Researcher: The target is an archaeal cob(I)yrinic acid a,c-diamide adenosyltransferase, possibly a single domain of it, and the binder is a nanobody.

Target sequence: MTTVHVYTGNGGGKTTAALGVALRSAGWKRKTVFIQFMKGRPTGELKAAKQLAPFLEIKQFGGREFVNLRKPSSADKKRAGKALDYARKALAQKPDLLVLDEANLAAAIGLVGPAEVLALARAAPKKTRIILTGRNAPKEFVAAADFVSEIRDVKRPRAGTKPVKGIEY

Starting nanobody: QVQLQESGGGLVQAGGSLRLSCVASGRTISDHLMVWFRQAPGKERKFVAAILLDVTLYAESVKGRFTISRDNAKNTVHLQMNSLKPEDTAVYYCHSLDLDAMRSYWGKGTQVTVSS

In silico complex, binder last:
Amino acid sequence: MTTVHVYTGNGGGKTTAALGVALRSAGWKRKTVFIQFMKGRPTGELKAAKQLAPFLEIKQFGGREFVNLRKPSSADKKRAGKALDYARKALAQKPDLLVLDEANLAAAIGLVGPAEVLALARAAPKKTRIILTGRNAPKEFVAAADFVSEIRDVKRPRAGTKPVKGIEY
Amino acid sequence: QVQLQESGGGLVQAGGSLRLSCVASGRTISDHLMVWFRQAPGKERKFVAAILLDVTLYAESVKGRFTISRDNAKNTVHLQMNSLKPEDTAVYYCHSLDLDAMRSYWGKGTQVTVSS
């Protein structure tokens, strides 16, 4: 059975964490397919990571506009379905790492079925590690995952602020 | 438990150079994903450069002008900034991500101001 990681938590650290693992894998000349759900505009780090081809392949399957989380469109569902289809085809090439970025939220709001994503994971080659990222990970993903990680930012106090024992530390 | 301290910011004329340093204490950062971000007033924080082991990445706007590097003996990451332009003016933040613990840390930032 392939290893499944779920990266969840608040803020923007989840995609950065998955990209960090992909960068580490590329440093060992391992192959990663990085598929982004829901977003069609690259972030600076994702755009920069394209320079690591052919070890890192990045595909985005979002539209120009942000997805309306309360009323996702049929076009949003179609793009998410295409992302999952691309992931299935990518597994035939037996990558070392498959990242499904924002797949947690996509499943949580009904753009893809949680069972479909887990069926893809069960069909994956044993060598292929899978990372599912995003907030609101479905309970089915958490239950099926070998590792669940919550990425949190640790902030320093402003200069002159004294932390209170038992509250800030 | 990692504390990050940036230094090396300041005021510089366009075309000039600055070298930023980010010194970590608490734990070694030799295997962390180290990232420089910058934030201009009123704008969102933007990626500048990253280093993990031997792999480096750069935003297109700084590629060829900026160099990220790591000194593991001093637990420090540097950003060498050459051919500076006024649009490089921002607060620069050092960010450390421990991929094994899934914890991230931020420095306070250092101001870089490039005058024309």
């Amino acid at each position: 059975m392939t290893t499944v990681h779920v990266y969840t938590g608040n803020g923007g650290g989840k995609t950065t964490a998955a990209l960090g693992v992909a960068l580490r894998s590329a440093g060992w000349k391992r192959k990663t397919v990085f598929i982004q759900f829901m977003k069609g505009r690259p972030t600076g780090e994702l755009k920069a990571a394209k320079q690591l081809a052919p070890f890192l392949e990045i595909k985005q399957f979002g539209g120009r506009e942000f997805v309306n989380l309360r009323k996702p469109s049929s076009a949003d569902k179609k793009r998410a379905g295409k992302a999952l289809d691309y992931a299935r085809k990518a597994l035939a090439q037996k990558p070392d790492l498959l990242v499904l970025d924002e797949a947690n939220l996509a499943a949580a709001i009904g753009l893809v079925g949680p069972a479909e994503v887990l069926a893809l994971a069960r069909a994956a080659p044993k060598k292929t590690r899978i990372i599912l990222t995003g907030r609101n990970a479905p309970k089915e993903f958490v239950a099926a995952a070998d590792f669940v990680s919550e990425i949190r930012d640790v902030k320093r106090p402003r200069a002159g602020t004294k932390p209170v024992k038992g509250i800030e530390y | 438990q990692v504390q990050l301290q940036e230094s090396g910011g300041g005021l510089v004329q366009a075309g000039g150079s600055l070298r930023l340093s980010c010194v970590a204490s608490g734990r070694t950062i030799s295997d962390h994903l180290m990232v420089w971000f910058r934030q201009a007033p009123g704008k969102e924080r933007k990626f500048v450069a990253a280093i993990l082991l031997d792999v480096t990445l750069y935003a297109e706007s700084v590629k060829g002008r900026f160099t990220i590097s790591r000194d593991n003996a001093k637990n420090t990451v540097h950003l060498q900034m050459n051919s500076l332009k006024p649009e490089d003016t921002a607060v620069y933040y050092c960010h450390s991500l421990d991929l094994d613990a899934m914890r991230s840390y931020w420095g306070k930032g250092t101001q870089v101001t490039v005058s024309s």

Where is the site?

Modeller: It is mostly helical, taking in target Thr16 to Trp28 and Gly44 to Leu52, with strand residues Tyr7, Ser149 and Ile151 and a loop at Gly12 and Gly13. All structures and outcomes here are predictions, untested by experiment. Numbering runs sequentially along each chain, without an antibody scheme.

At the start, the nanobody's framework Phe47 rests against target Gly44, Glu45 and Ala48. CDR2 covers the patch around target Leu23, while CDR3 reaches from target Ala17 and Arg24 across to the strands.

Researcher: What does Leu52Asn + Val55Tyr do in CDR2?

Modeller: Computed binding goes down sharply. Binder Leu52 lay against target Gly20, Leu23 and Arg24, and Val55 against the target's own Leu52. The mutant has no reliable pose. A polar amide and a bulky ring may suit this greasy patch poorly, though their effects cannot be separated.

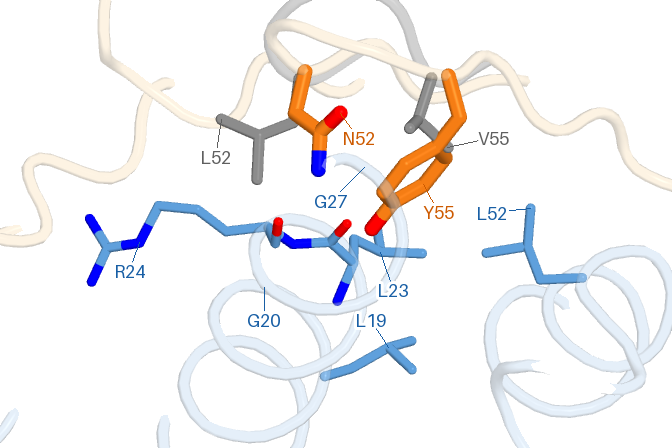
Leu52Asn + Val55Tyr is laid onto the earlier pose near target Gly20, Leu23, Arg24 and Leu52, with old side chains gray, new ones orange and target residues blue. Here and below, any dashes link polar atoms that lie close in one sampled model; a bond that most other predictions lack is treated as absent in the text.

Researcher: And Ala101Val alone, in CDR3?

Modeller: Computed binding goes down. Binder Ala101 had no stable contact with the target, and the mutant cannot be placed with confidence, so the contacts leave this loss unexplained.

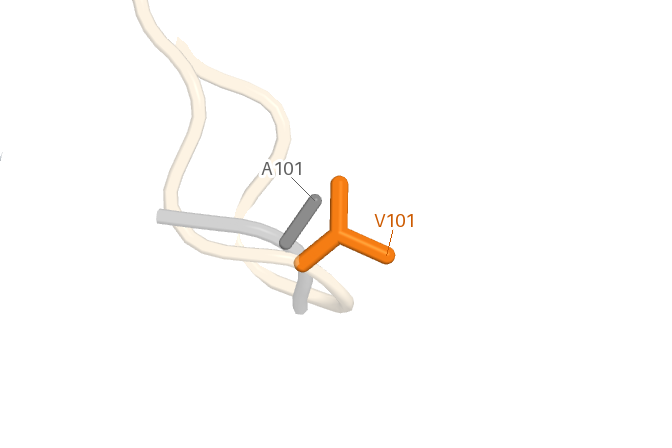
Ala101Val is shown with no target residue close enough to draw.

Researcher: How about Leu33Thr + Asp100Met + Tyr105His?

Modeller: Computed binding drops a long way. Leu33 in CDR1 grazed target Thr16, Gly20 and Leu23. In CDR3, Asp100 formed a salt bridge with target Arg24, and Tyr105 leaned on target Val154. No dependable pose remains. Removing the charge pair is one possible cost.

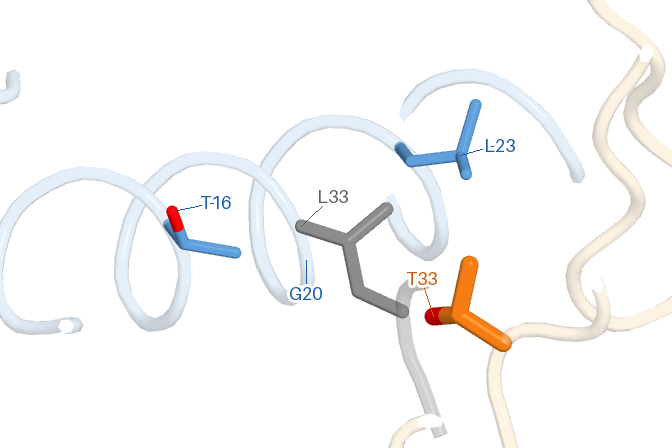
Leu33Thr appears beside target Thr16, Gly20 and Leu23.

Researcher: What happens with Leu52Tyr + Thr56Ala?

Modeller: Computed binding goes down. Binder Thr56 only brushed target Gln51, whereas binder Leu52 sat directly on the helix carrying target Leu23. Tyrosine may be too large there, but the mutant's placement is too uncertain to tell.

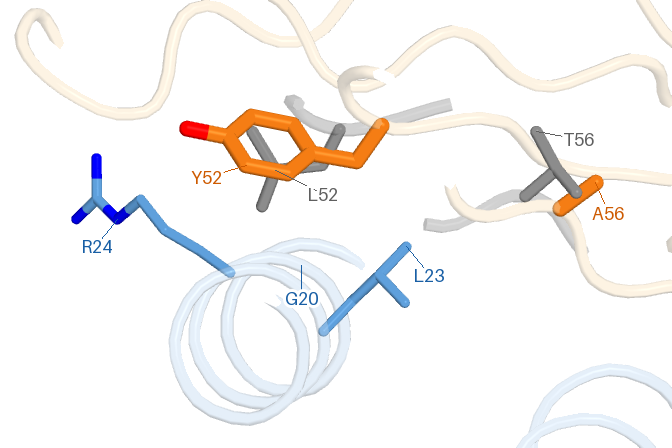
Leu52Tyr + Thr56Ala is shown with target Gly20, Leu23 and Arg24.

Researcher: And Leu97Phe + Leu99Met + Arg103Val, all in CDR3?

Modeller: Computed binding holds about level, so the starting design remains the incumbent, the best so far. Phe97 keeps the contacts with target Thr16 and Ala17. Met99 retains target Gly20 and Arg24 while trading Ala17 for Val21, and position 103 stays peripheral. Binder His95 gains target Thr16, and Leu57 loses target Gln51. This surface seems to tolerate some exchange of hydrophobic side chains.

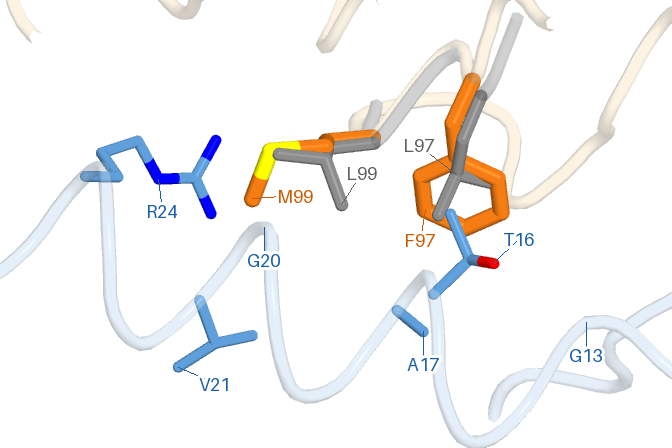
Leu97Phe + Leu99Met appears with target Thr16, Ala17, Gly20, Val21 and Arg24.

Researcher: What does Leu57Ile + Tyr105Ser do?

Modeller: Computed binding goes up, and this mutant becomes the incumbent. In CDR2, Ile57 keeps target Leu23, Ala48, Ala49 and Leu52 but releases Gln51, which now hydrogen-bonds with the backbone of binder Tyr58. Ser105 gives up target Val154. In the framework, Tyr93 gains target Pro157, Gln3 loses target Arg156, and Arg45 comes near that same arginine, a potential repulsion. Isoleucine's branching may fit the hydrophobic patch better, but neither substitution is tested alone.

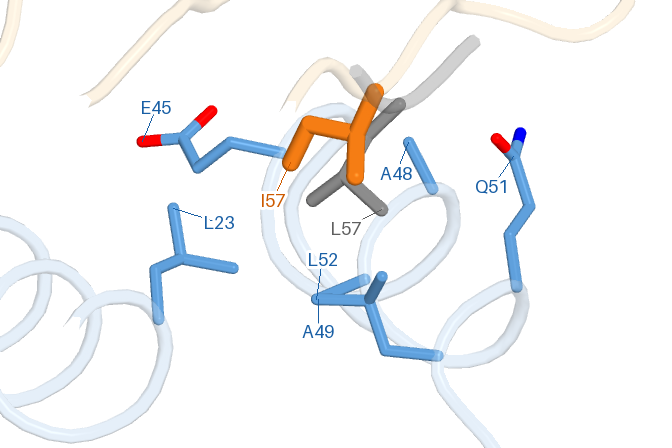
Leu57Ile is shown among target Leu23, Ala48, Ala49, Gln51 and Leu52.

Researcher: How does Leu53Glu + Tyr58His fare in CDR2?

Modeller: Computed binding rises, and both substitutions are carried forward. Binder Leu53 had no lasting contact, while Glu53 just reaches target Arg24 and Trp28. His58 preserves the backbone hydrogen bond to target Gln51. An acid near arginine could help, although such light contact is thin evidence.

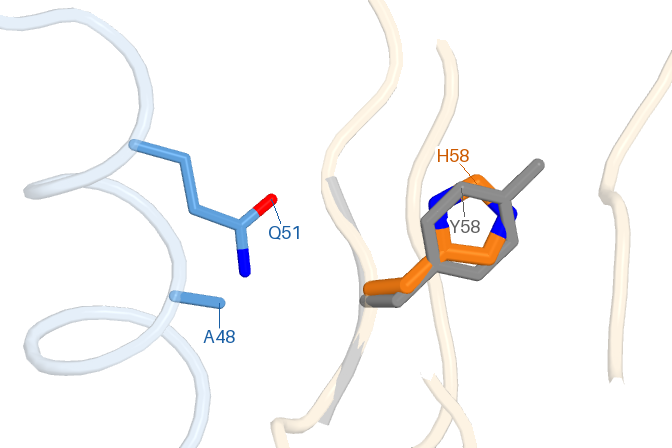
Tyr58His appears beside target Ala48 and Gln51.

Researcher: What about the binder's Leu52Ile on its own?

Modeller: It sends computed binding up and joins the incumbent. Ile52 meets target Leu23 and Arg24 just as leucine did, and neighbouring Glu53 gains a hydrogen bond to target Trp28. The credit belongs to this one substitution, perhaps because branching nearer the backbone settles the loop while preserving hydrophobic contact.

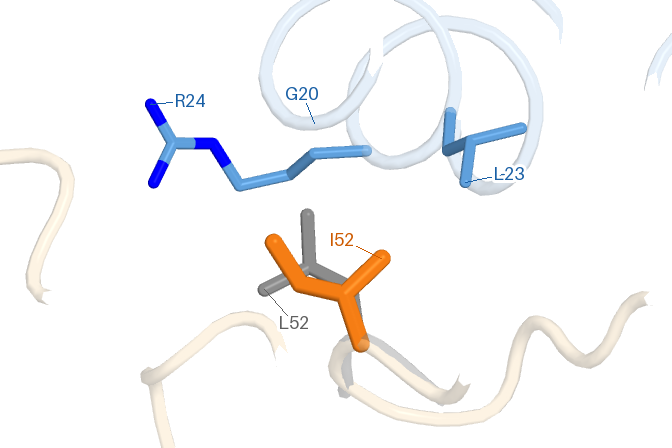
Leu52Ile is shown with target Gly20, Leu23 and Arg24.

Researcher: And Arg103Gln + Ser104Leu in CDR3?

Modeller: Computed binding is essentially unchanged, and the incumbent stays. Gln103 removes a positive charge near target Arg152 and rests on target Val154. Leu104 keeps the backbone pairing with target Arg152, but exchanges serine's other hydrogen bonds for packing against target Ile151 and Asp153. Gains and losses may cancel.

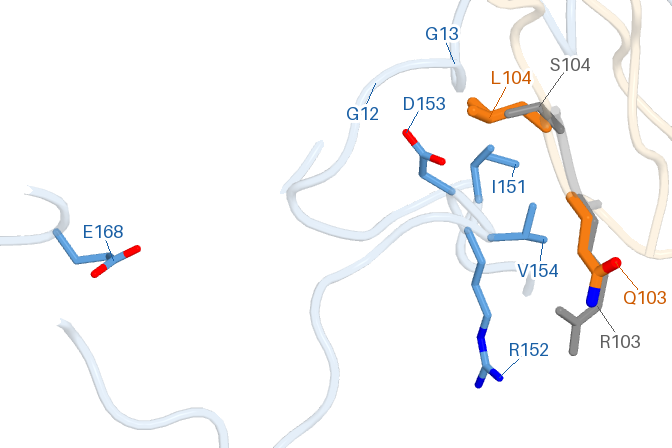
Arg103Gln + Ser104Leu appears with target Ile151, Arg152, Asp153 and Val154.

Researcher: What comes of Leu97Val + Asp100Glu + Ser104Tyr?

Modeller: Computed binding goes up, making this the incumbent. The pose shifts, and the smaller Val97 only skims target Thr16 and Ala17. Asp100 had by now lost steady contact, whereas the longer Glu100 forms a salt bridge with target Arg24. Tyr104 abandons serine's bonds to target Arg152 and Asp153, lying instead against target Gly13 and Ile151 and hydrogen-bonding to the Gly13 backbone. Binder Arg103 also loses its close approach to target Arg152. Extra reach at 100 and 104 plausibly helps, but no substitution is isolated.

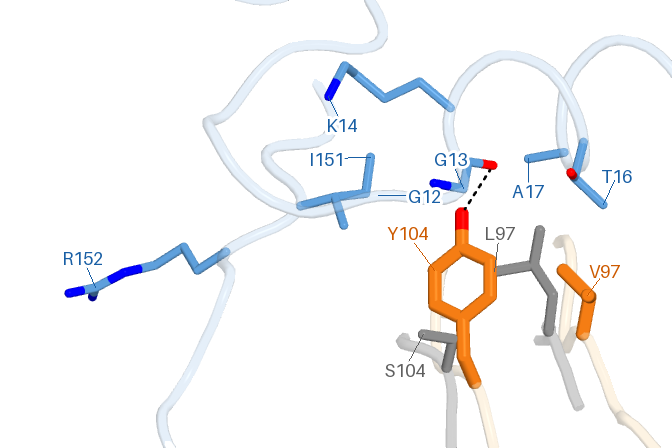
Leu97Val + Ser104Tyr is shown with target Gly13, Thr16, Ala17 and Ile151.

Researcher: How about Leu33Ile + Ile57Val + Tyr104Asp?

Modeller: Computed binding falls steeply. In the incumbent, Leu33 sits on target Gly20, Ile57 on the patch around target Leu23, and Tyr104 on target Gly13 and Ile151. The mutant finds no convincing pose. Shortening two packing side chains while reshaping a third may sacrifice too much contact.

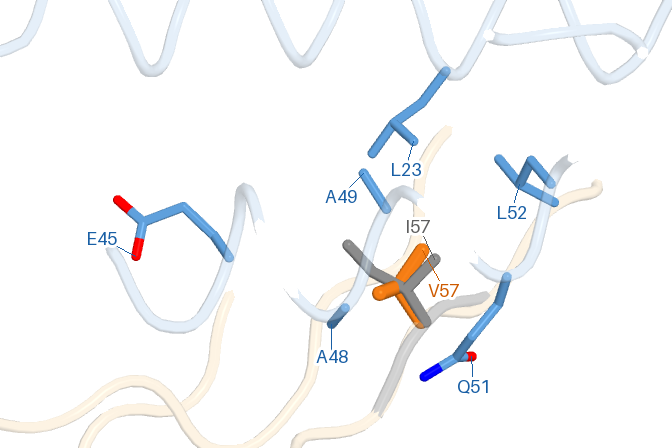
Ile57Val is laid onto the earlier pose near target Leu23, Ala48, Ala49 and Leu52.

Researcher: And Leu33Ile + Leu99Glu?

Modeller: There is a large drop in computed binding. Binder Leu99 covered target Ala17, Gly20 and Val21, sharing Gly20 with Leu33. Burying a carboxylate on that nonpolar surface would probably be costly, though there is no trustworthy pose to inspect and Ile33 may contribute.

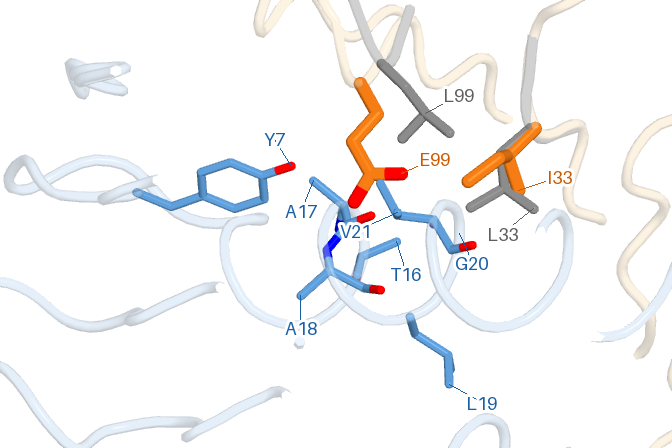
Leu33Ile + Leu99Glu is laid onto the earlier pose near target Ala17, Gly20 and Val21.

Researcher: What does Leu99Gln + Glu100Trp do?

Modeller: Computed binding goes far down. In a shifted pose, Gln99 keeps leucine's partners and adds a backbone hydrogen bond to target Tyr7. Trp100 lies against target His5 and Val21, giving up the salt bridge. Binder Glu53 now pairs with target Arg24, Ile52 reaches target Gly20, and Met102 reaches target Lys14. These additions apparently cannot offset a polar amide on a nonpolar surface, the loss of Glu100, or both.

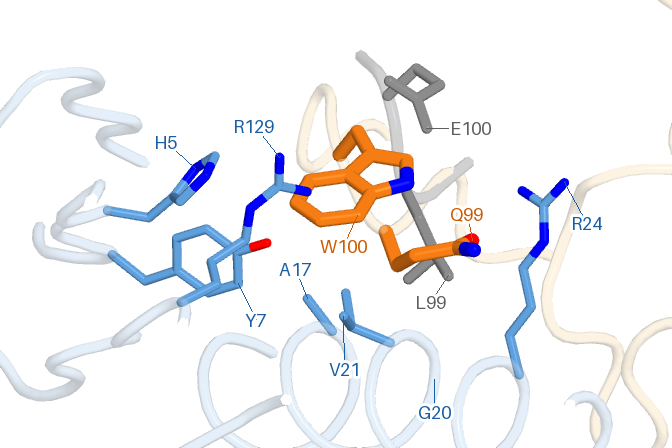
Leu99Gln + Glu100Trp appears with target His5, Tyr7, Ala17, Val21 and Arg24.

Researcher: What about Leu99Phe + Tyr104Arg?

Modeller: Computed binding goes down heavily, and the mutant cannot be reliably placed. A rigid ring may crowd the helix where Leu99 met target Ala17, Gly20 and Val21. Arginine, for its part, may not reproduce tyrosine's fit against target Gly13 and Ile151.

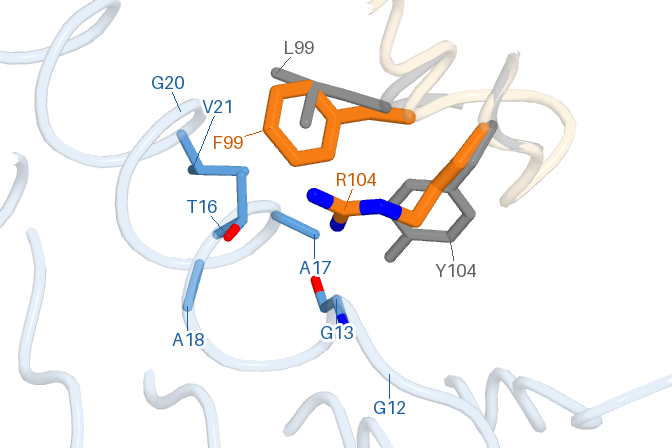
Leu99Phe + Tyr104Arg is laid onto the earlier pose near target Gly13, Ala17, Gly20 and Val21.

Researcher: And Ile57Val + Met102Leu?

Modeller: Computed binding drops sharply. Val57 keeps target Ala48 and Leu52 but loses Leu23 and Ala49. In CDR3, Leu102 keeps target Ser149 and Ile151 but loses Tyr7 and Ala17. Binder Leu33 also leaves target Gly20, while framework Phe37 gains target Ile167. Both replacements are hydrophobic but have less reach, which suggests that length matters as well as chemistry.

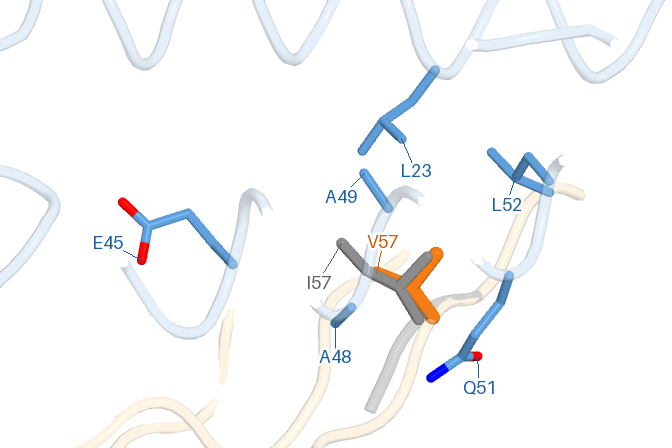
Ile57Val is shown among target Leu23, Ala48, Ala49 and Leu52.

Researcher: How does Leu33Phe + Tyr104Asn fare?

Modeller: Computed binding is down by a wide margin. Phenylalanine may be too bulky where Leu33 met target Gly20, and asparagine too short to span target Gly13 and Ile151 as tyrosine did. Without a credible pose, both remain inferences.

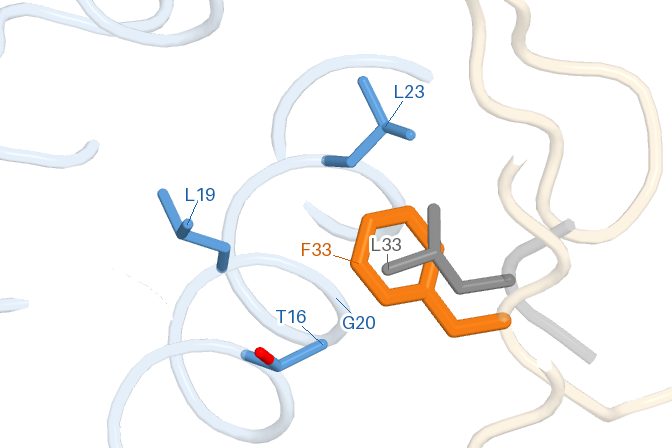
Leu33Phe appears beside target Thr16, Leu19, Gly20 and Leu23.

Researcher: What happens with Leu33Phe + Ile52Gly?

Modeller: Computed binding goes down steeply, with no clear pose. Alongside the larger ring facing target Gly20, glycine removes the side chain that met target Leu23 and Arg24 and may loosen CDR2. Either substitution could be responsible.

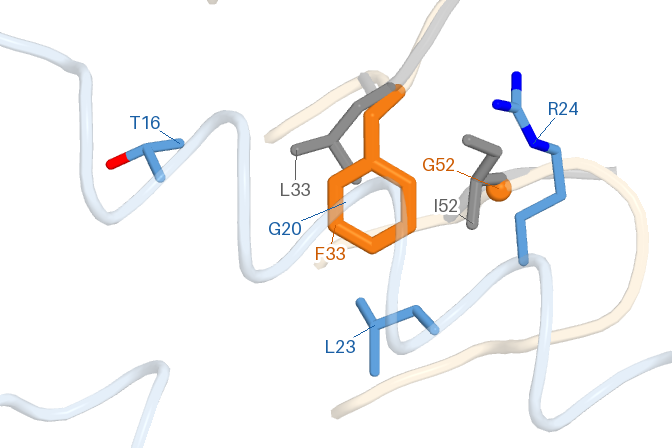
Leu33Phe + Ile52Gly is laid onto the earlier pose near target Thr16, Gly20, Leu23 and Arg24.

Researcher: Which design comes out best overall?

Modeller: The one carrying Leu52Ile + Leu53Glu + Leu57Ile + Tyr58His + Leu97Val + Asp100Glu + Ser104Tyr + Tyr105Ser. Its computed binding is far above the start's, and its interface is confidently predicted.

Final nanobody: QVQLQESGGGLVQAGGSLRLSCVASGRTISDHLMVWFRQAPGKERKFVAAIIEDVTIHAESVKGRFTISRDNAKNTVHLQMNSLKPEDTAVYYCHSVDLEAMRYSWGKGTQVTVSS

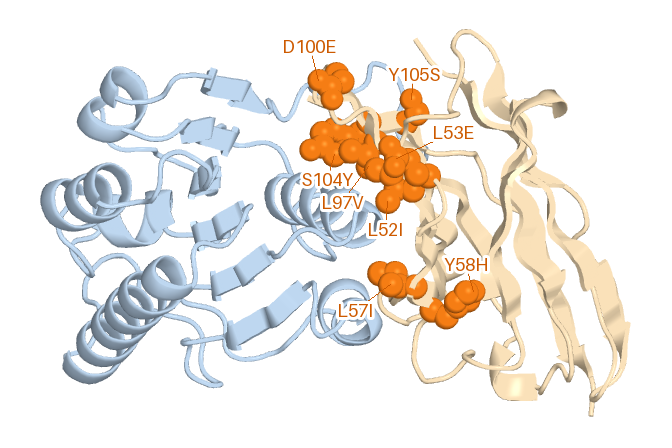
The whole final complex is shown with the target pale blue, the binder pale orange and the side chains that differ from the start as orange spheres.

Researcher: So what does this target want from a binder?

Modeller: The predictions favor closely sized hydrophobic side chains across the helices. That means binder Leu33 on target Gly20, Phe47 near target Ala48, and Ile52, Val55 and Ile57 around target Leu23. In CDR3, Leu99 covers target Ala17, Gly20 and Val21, while the long, flexible Met102 reaches target Tyr7, Ser149 and Ile151.

Around that core, they favor polar groups with definite partners: binder Glu100 with target Arg24, Glu53 with target Trp28, Tyr104 with the backbone of target Gly13, and the backbone at 58 with target Gln51.

They argue against polar or aromatic replacements at binder positions 52 and 99, glycine at 52, valine at 57 or 101, and leucine at 102. Replacing Leu33, or exchanging Tyr104 for a charged or small polar residue, also accompanies large predicted losses. Only Leu52Ile and Ala101Val are judged singly, so the other preferences are inferred from combinations and modelled contacts.